# Substitutions in a nanobody against a putative transcriptional regulator

The target is a putative transcriptional regulator from Bacillota, possibly just one domain of it. The site spans helices and loops near both ends of the chain.

Target sequence: MQKRRNFFSACRKKKGKQKEVAKDLGISEVYVRMIENGTFNPGRDLMFKMSRYFDEPIEILFPDLYGSREKH

Starting nanobody: QVQLQESGGGLVQAGGSLRLSCAASGRTSSIHLVGWFRQAPGKEREFVATVLVSDGVTVYADFVKGRFTLSRDNAKNMVYLQMNSLKPEDTAVYYCGARVRNRGKSPSLENFYWGQGTQVTVSS

Predicted starting complex, target first:
């Protein structure tokens, strides 16, 4: 079961609207929304790109994916 | 260099309350983010509640909303976690963690300052 990524949401709001953040990251607004709500998991490269963009650790941005072995 | 010391843990029955305290010392003016994390045996340390120091924005993990409240006393360099309606699944060692801005370094939990932890045990 996916969980909302509240820290991601706080970081995203500080950067701008989902559309603006999507433009900065080179992905669709829908993709940003799905990642923020926890209904879609970014790939490893996008995960690190987002960590650099927000300047925050992946373990807090994506707490549901930290130690993700259990999800498979 | 920042030092963190947690206190306030203990044994409590389900439905009960505890208040955790974190005392920060050292170069505390450099702290960017401070908050609470927890680790149950055999599990990875997970985010519970944090505050972004510059604007006071407080963020809670999805499982915590409505039950825990993070607060600060900036003059005393104290961070608190009021935990209400505790459940057995909240049993863990609770850590206070602080991130300092490190220009040019990748964000990582290994770059946080951590306290030694305080045990919270919730019995049914």
């Amino acid at each position: 079961m996916q969980k909302r990524r509240n820290f991601f949401s706080a970081c995203r709001k500080k950067k701008g609207k989902q559309k603006e953040v999507a433009k900065d990251l080179g992905i669709s607004e829908v993709y940003v929304r799905m990642i923020e709500n926890g209904t879609f998991n970014p790939g490893r490269d996008l995960m690190f790109k987002m960590s650099r963009y927000f300047d925050e650790p992946i373990e807090i941005l994506f707490p549901d994916l930290y130690g993700s072995r259990e999800k498979h | 260099q920042v030092q963190l010391q947690e206190s306030g843990g203990g044994l409590v029955q389900a439905g009960g309350s505890l208040r955790l305290s974190c005392a920060a010392s050292g170069r505390t003016s450099s702290i960017h983010l401070v908050g609470w994390f927890r680790q149950a045996p055999g599990k990875e340390r997970e985010f519970v509640a944090t505050v972004l120091v510059s604007d006071g924005v407080t963020v809670y993990a999805d499982f915590v909303k409505g039950r825990f409240t993070l607060s600060r006393d900036n003059a005393k360099n104290m961070v608190y976690l009021q935990m209400n309606s505790l459940k057995p699944e909240d049993t863990a060692v609770y850590y206070c963690g602080a991130r300092v801005r490190n220009r040019g370094k990748s964000p990582s939990l290994e770059n946080f300052y951590w306290g030694q932890g305080t045990q919270v045990t919730v019995s049914s």

All structures and binding outcomes here are computed, not measured. Numbering is sequential along each chain, and CDR1 to CDR3 are the nanobody's binding loops. Substitutions are always in the nanobody. Each variant is built on and compared with the reference, the best design so far.

## Aspartate 55 to glutamate, leucine 109 to isoleucine

Problem: What do these conservative CDR2 and CDR3 substitutions do?

Solution: Predicted binding is essentially unchanged, and the reference stays. Nanobody Asp55 forms a salt bridge with target Lys14, which Glu55 only grazes. Leu109 packs against target Glu59 and Ile60, and Ile109 against Pro57 and Glu59. Nanobody Leu33 also reaches target Pro57, perhaps offsetting the lost bridge.

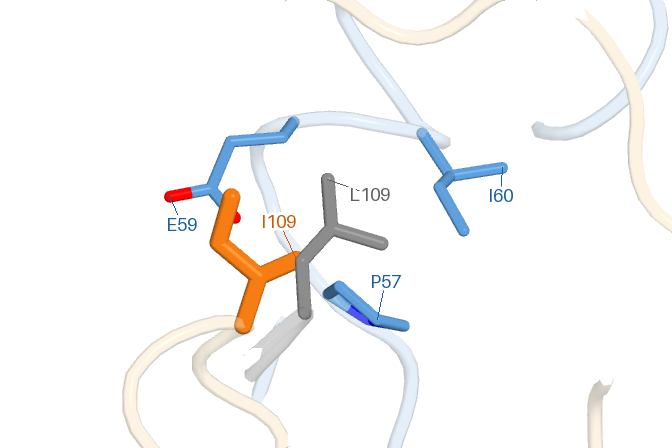
Leucine 109 to isoleucine, with the old side chain gray, the new one orange, and target Pro57, Glu59 and Ile60 blue. Dashes in these pictures mark polar contacts in a single prediction; the discussion ignores those that don't recur across predictions.

## Leucine 33 to tyrosine, leucine 109 to arginine

Problem: Can more polar residues replace these CDR1 and CDR3 leucines?

Solution: Computed binding goes down, and the variant cannot be placed reliably. In the reference, Leu33 rests on target Phe7 and Leu109 on target Ile60, nonpolar contacts that a hydroxyl or a charge may disturb.

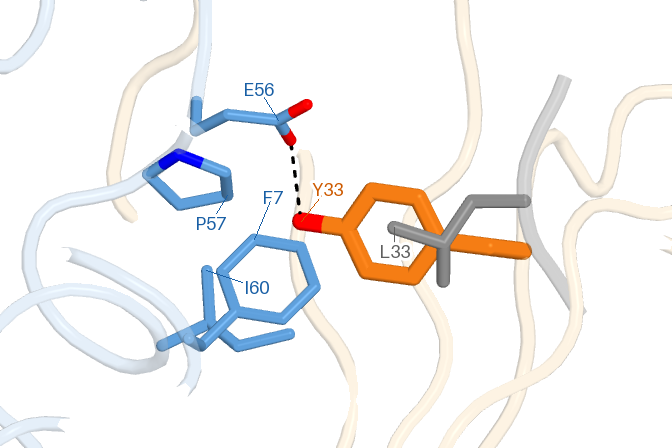
Leucine 33 to tyrosine, with target Phe7, Glu56, Pro57 and Ile60.

## Serine 54 to tyrosine, arginine 99 to serine

Problem: What if CDR2 gains a ring and CDR3 loses a charge?

Solution: The pair is predicted to be tolerated, without displacing the reference. Arg99 forms salt bridges with target Asp55 and Glu56, whereas Ser99 only brushes Pro57. Tyr54 makes no lasting contact. The nanobody shifts, and new framework contacts may compensate, including a salt bridge from its Glu46 to target Lys3.

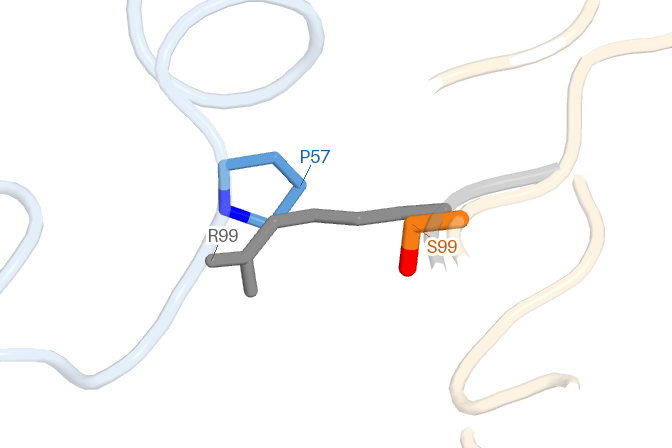
Arginine 99 to serine beside target Pro57, with the old nanobody overlaid on the new pose.

## Serine 54 to glycine, aspartate 55 to leucine

Problem: How does CDR2 respond to losing two polar side chains?

Solution: Predicted binding is reduced. Leu55 packs against target Lys14 but cannot pair with its charge as aspartate does. Gly54 loses serine's faint contact with that lysine and may loosen the loop.

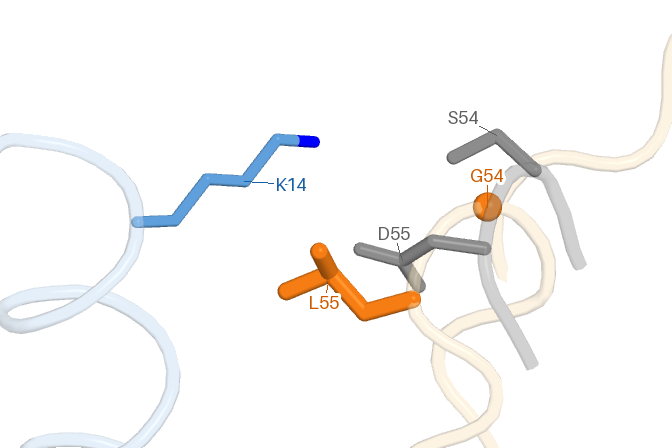
Serine 54 to glycine and aspartate 55 to leucine, near target Lys14.

## Threonine 50 to valine, serine 108 to tryptophan

Problem: Do more hydrophobic residues suit these CDR2 and CDR3 positions?

Solution: The pair is predicted to be very damaging, and no dependable pose emerges. Thr50 and Ser108 only skim target Phe7 and Pro57, respectively. Valine matches threonine in size, so crowding by tryptophan is the likelier cause.

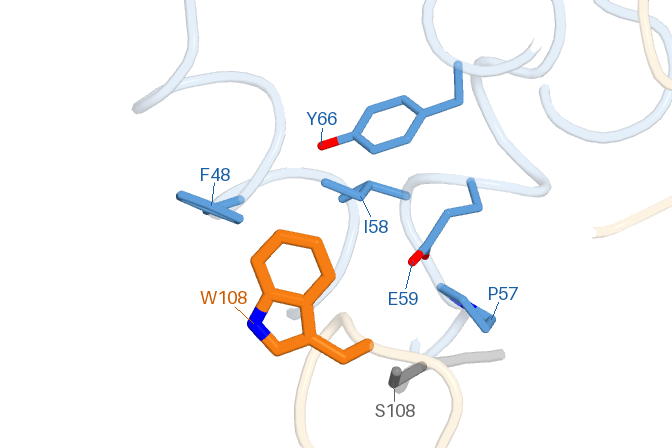
Serine 108 to tryptophan, with target Phe48, Pro57, Ile58, Glu59 and Tyr66.

## Proline 107 to glycine, leucine 109 to phenylalanine

Problem: What comes of adding flexibility and a ring to CDR3?

Solution: Computed binding goes down sharply, leaving the pose uncertain. Pro107 lies against target Asp55, Glu56 and Pro57. Glycine gives up that ring's surface and stiffness, while Phe109 may be too broad for leucine's place.

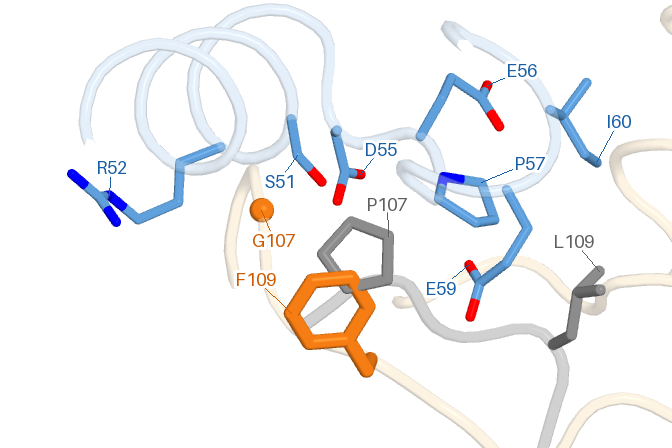
Proline 107 to glycine and leucine 109 to phenylalanine, overlaid on the reference pose near target Asp55 to Pro57, Glu59 and Ile60.

## Aspartate 55 to glutamine, leucine 109 to tyrosine

Problem: How do an amide in CDR2 and a phenol in CDR3 fare?

Solution: They are computed to be strongly unfavorable, with no credible placement. Glutamine lacks the charge to pair with target Lys14, and tyrosine may crowd target Glu59 and Ile60.

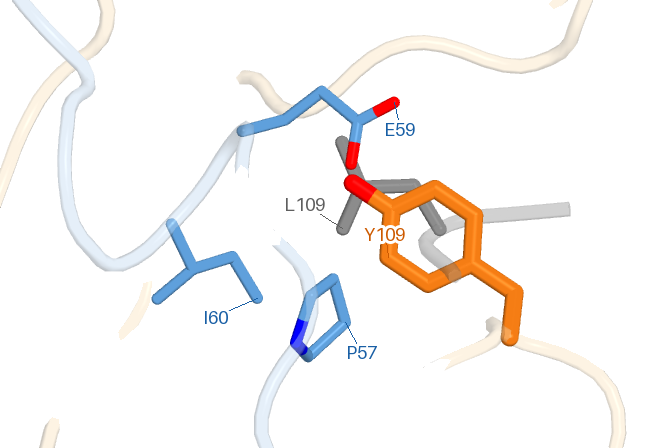
Leucine 109 to tyrosine, with target Pro57, Glu59 and Ile60.

## Valine 59 to phenylalanine, proline 107 to arginine

Problem: Is there room for larger residues in CDR2 and CDR3?

Solution: Predicted binding is greatly reduced, and the pose is unresolved. Val59 packs on target Asn6 and Phe7, where a ring may not fit. Arginine could complement target Asp55 and Glu56, but sacrifices proline's compact shape.

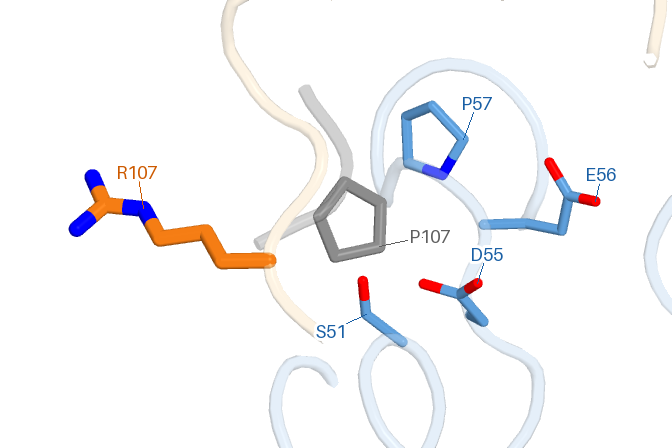
Proline 107 to arginine, overlaid on the reference pose near target Ser51, Asp55, Glu56 and Pro57.

## Arginine 99 to threonine, phenylalanine 112 to tyrosine

Problem: What do two hydroxyl-bearing residues do in CDR3?

Solution: Computed binding goes far down, and the variant has no reliable pose. Threonine cannot reproduce Arg99's salt bridges, though their loss was tolerated with serine. Tyrosine retains the ring that Phe112 sets against target Pro57 and Ile60, so the contacts leave the size of the drop unexplained.

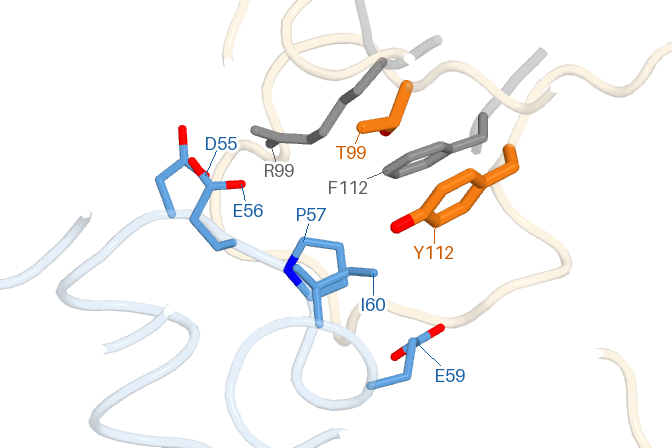
Arginine 99 to threonine and phenylalanine 112 to tyrosine, with target Asp55, Glu56, Pro57, Glu59 and Ile60.

## Serine 54 to threonine, proline 107 to tryptophan

Problem: What follows a small CDR2 change and a large CDR3 change?

Solution: The combination is predicted to be severely damaging, with no trustworthy pose. Ser54 hardly engages the target, so suspicion falls on tryptophan, which may not fit against target Asp55 to Pro57.

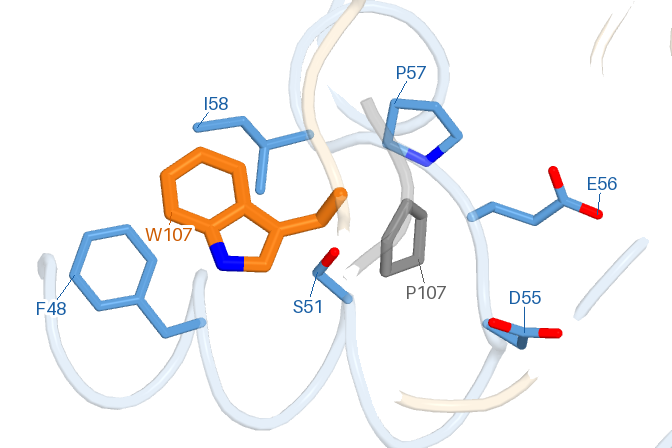
Proline 107 to tryptophan, with target Phe48, Ser51 and Asp55 to Ile58.

## Serine 54 to tyrosine, phenylalanine 112 to leucine

Problem: What if CDR2 gains an aromatic ring and CDR3 loses one?

Solution: Predicted binding is much reduced, and placement is uncertain. Tyr54 was tolerated in an earlier pair, which points toward Leu112 covering target Pro57 and Ile60 less well than a flat ring.

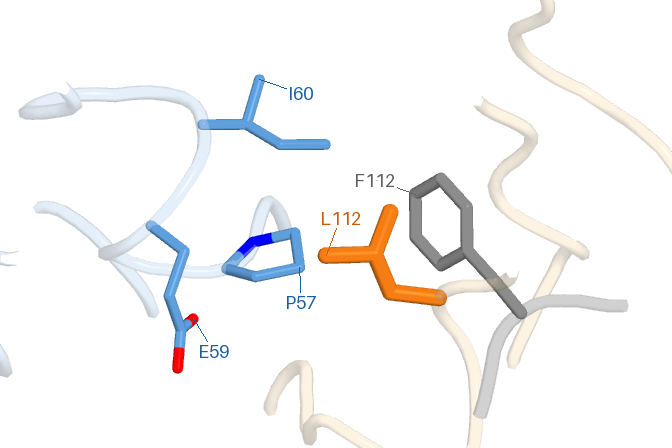
Phenylalanine 112 to leucine, with target Pro57, Glu59 and Ile60.

## Arginine 99 to tyrosine, leucine 109 to isoleucine

Problem: How does this CDR3 pair compare with the reference?

Solution: It is computed to be unfavorable and yields no clear pose. Ile109 was tolerated before, so the likelier cause is Tyr99, bulky and uncharged beside target Asp55 and Glu56.

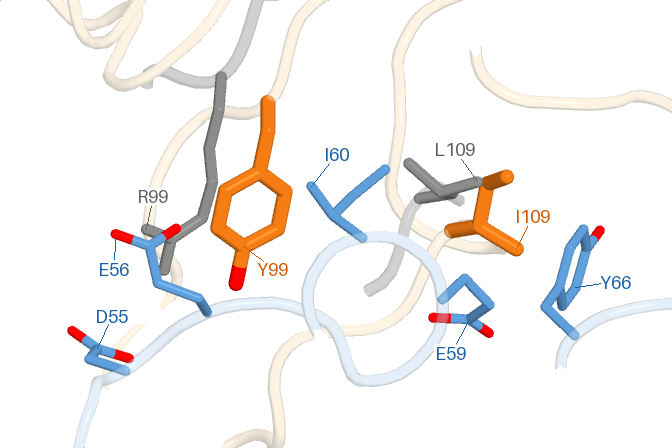
Arginine 99 to tyrosine and leucine 109 to isoleucine, with target Asp55, Glu56, Glu59, Ile60 and Tyr66.

## Serine 54 to tyrosine, proline 107 to asparagine

Problem: Can a small polar residue replace the CDR3 proline alongside Tyr54?

Solution: Computed binding goes down steeply, without a settled pose. Asparagine is modest in size, suggesting that proline's ring and backbone restraint matter against target Asp55 to Pro57.

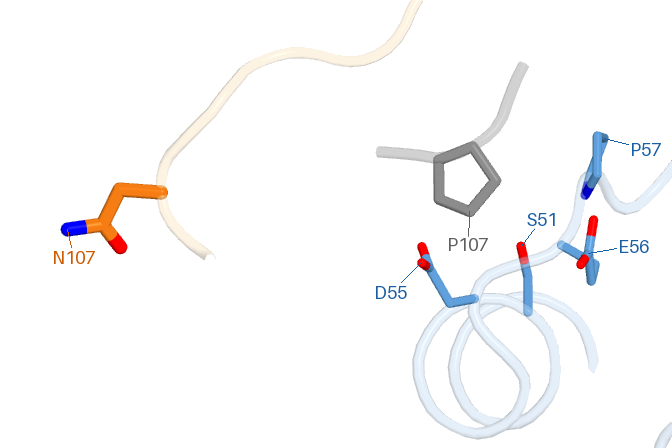
Proline 107 to asparagine, overlaid on the reference pose near target Ser51, Asp55, Glu56 and Pro57.

## Valine 57 to isoleucine, threonine 58 to proline

Problem: What happens when these CDR2 neighbors change together?

Solution: Predicted binding is improved, and this variant becomes the reference. Neither original residue touches the target steadily, but the backbone of Ile57 now hydrogen-bonds to target Lys14. Pro58 makes no steady contact and may instead shape the loop.

The pose shifts: nanobody Phe47 leaves target Ile60 for Asn6 and Ala10, and nanobody Val59 trades target Asn6 for Ala10. Nanobody His32 loses its hydrogen bond to target Glu56. Neither substitution can be credited alone.

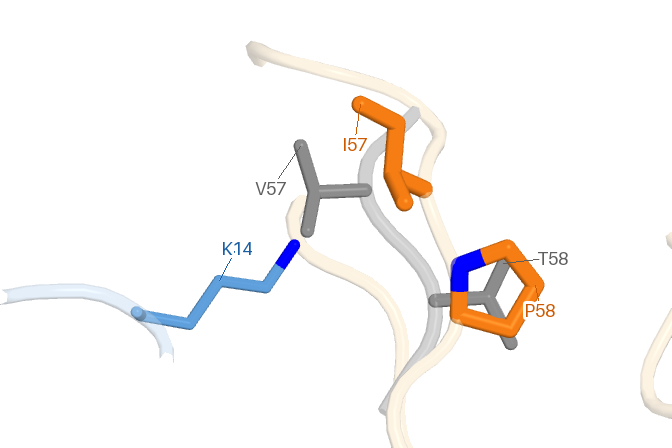
Valine 57 to isoleucine and threonine 58 to proline near target Lys14, with the old nanobody overlaid on the new pose.

## Lysine 105 to leucine, phenylalanine 112 to leucine

Problem: How do two leucines affect CDR3?

Solution: They are predicted to be highly damaging, and the pose becomes indeterminate. Lys105 only grazes target Arg52, so lost ring packing on target Pro57 and Ile60 is again the more plausible explanation.

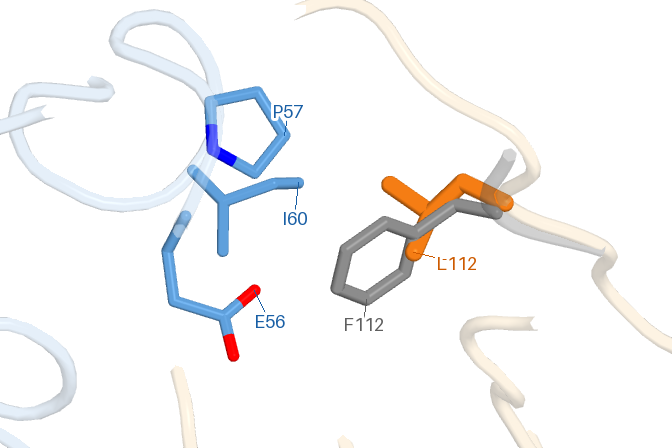
Phenylalanine 112 to leucine, overlaid on the reference pose near target Glu56, Pro57 and Ile60.

## Serine 29 to phenylalanine, phenylalanine 112 to tyrosine

Problem: What do these aromatic residues do in CDR1 and CDR3?

Solution: The pair is computed to be favorable and becomes the reference. Tyr112 keeps the packing on target Pro57 and Ile60 and adds a hydrogen bond to Glu56. Position 29 has no steady contact before or after, so that bond is the likelier benefit. The earlier drop with Tyr112 may reflect its partner, Thr99, or the older CDR2.

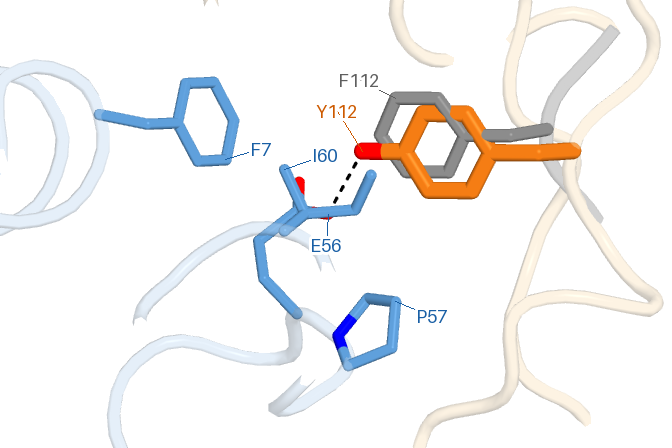
Phenylalanine 112 to tyrosine, with target Phe7, Glu56, Pro57 and Ile60.

## Arginine 99 to asparagine, proline 107 to histidine

Problem: Can CDR3 exchange these residues for other polar ones?

Solution: Predicted binding is heavily reduced. Asn99 only brushes target Glu56 and Pro57, losing arginine's salt bridge to Glu56. Pro107 packs on target Ser51, Arg52 and Asp55 to Pro57, whereas His107 keeps just Arg52 and hydrogen-bonds to Ser51. The pose shifts, and new hydrogen bonds elsewhere apparently fail to compensate.

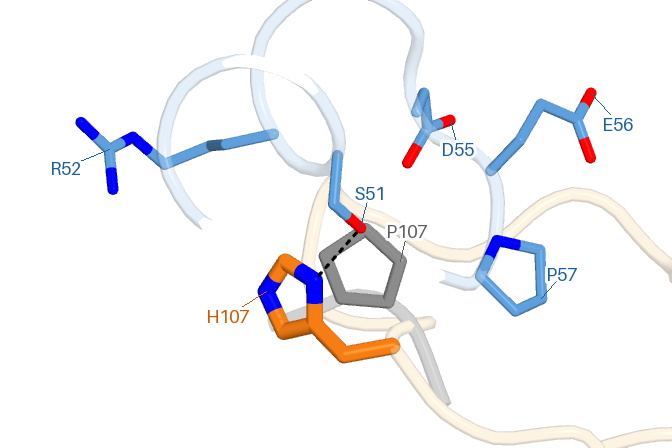
Proline 107 to histidine, with target Ser51, Arg52, Asp55, Glu56 and Pro57.

## The resulting design

The best design carries serine 29 to phenylalanine, valine 57 to isoleucine, threonine 58 to proline and phenylalanine 112 to tyrosine. Its predicted binding is far better than the starting nanobody's, and its modelled interface is moderately confident.

Final sequence: QVQLQESGGGLVQAGGSLRLSCAASGRTFSIHLVGWFRQAPGKEREFVATVLVSDGIPVYADFVKGRFTLSRDNAKNMVYLQMNSLKPEDTAVYYCGARVRNRGKSPSLENYYWGQGTQVTVSS

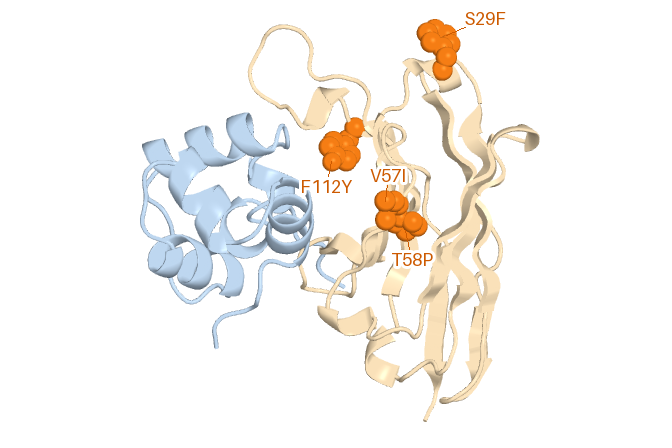
The final complex, with the target pale blue, the nanobody pale orange and the substituted side chains as orange spheres.

## What this target wants

Because substitutions come in pairs, preferences at single positions are inferences.

Against the target's Asp55 to Ile60 stretch, the predictions favor a CDR3 with a rigid proline at 107, a branched aliphatic residue at 109 and an aromatic ring at 112, preferably tyrosine to reach target Glu56. Arg99 pairs with that glutamate, although one variant manages without it. Framework Phe37 and Trp114 add packing on target Ile60.

Near target Lys14, the predictions favor an acidic residue at nanobody position 55, together with Ile57 and Pro58. Nanobody Phe47 and Val59 cover target Ala10, while nanobody Asp62 forms salt bridges with target Arg4 and Lys13.

The predictions argue against replacing Pro107, removing the ring at 112 or neutralizing position 55. They also disfavor aromatic or charged residues at 109 and, more tentatively, large rings at 33, 59, 99 and 108.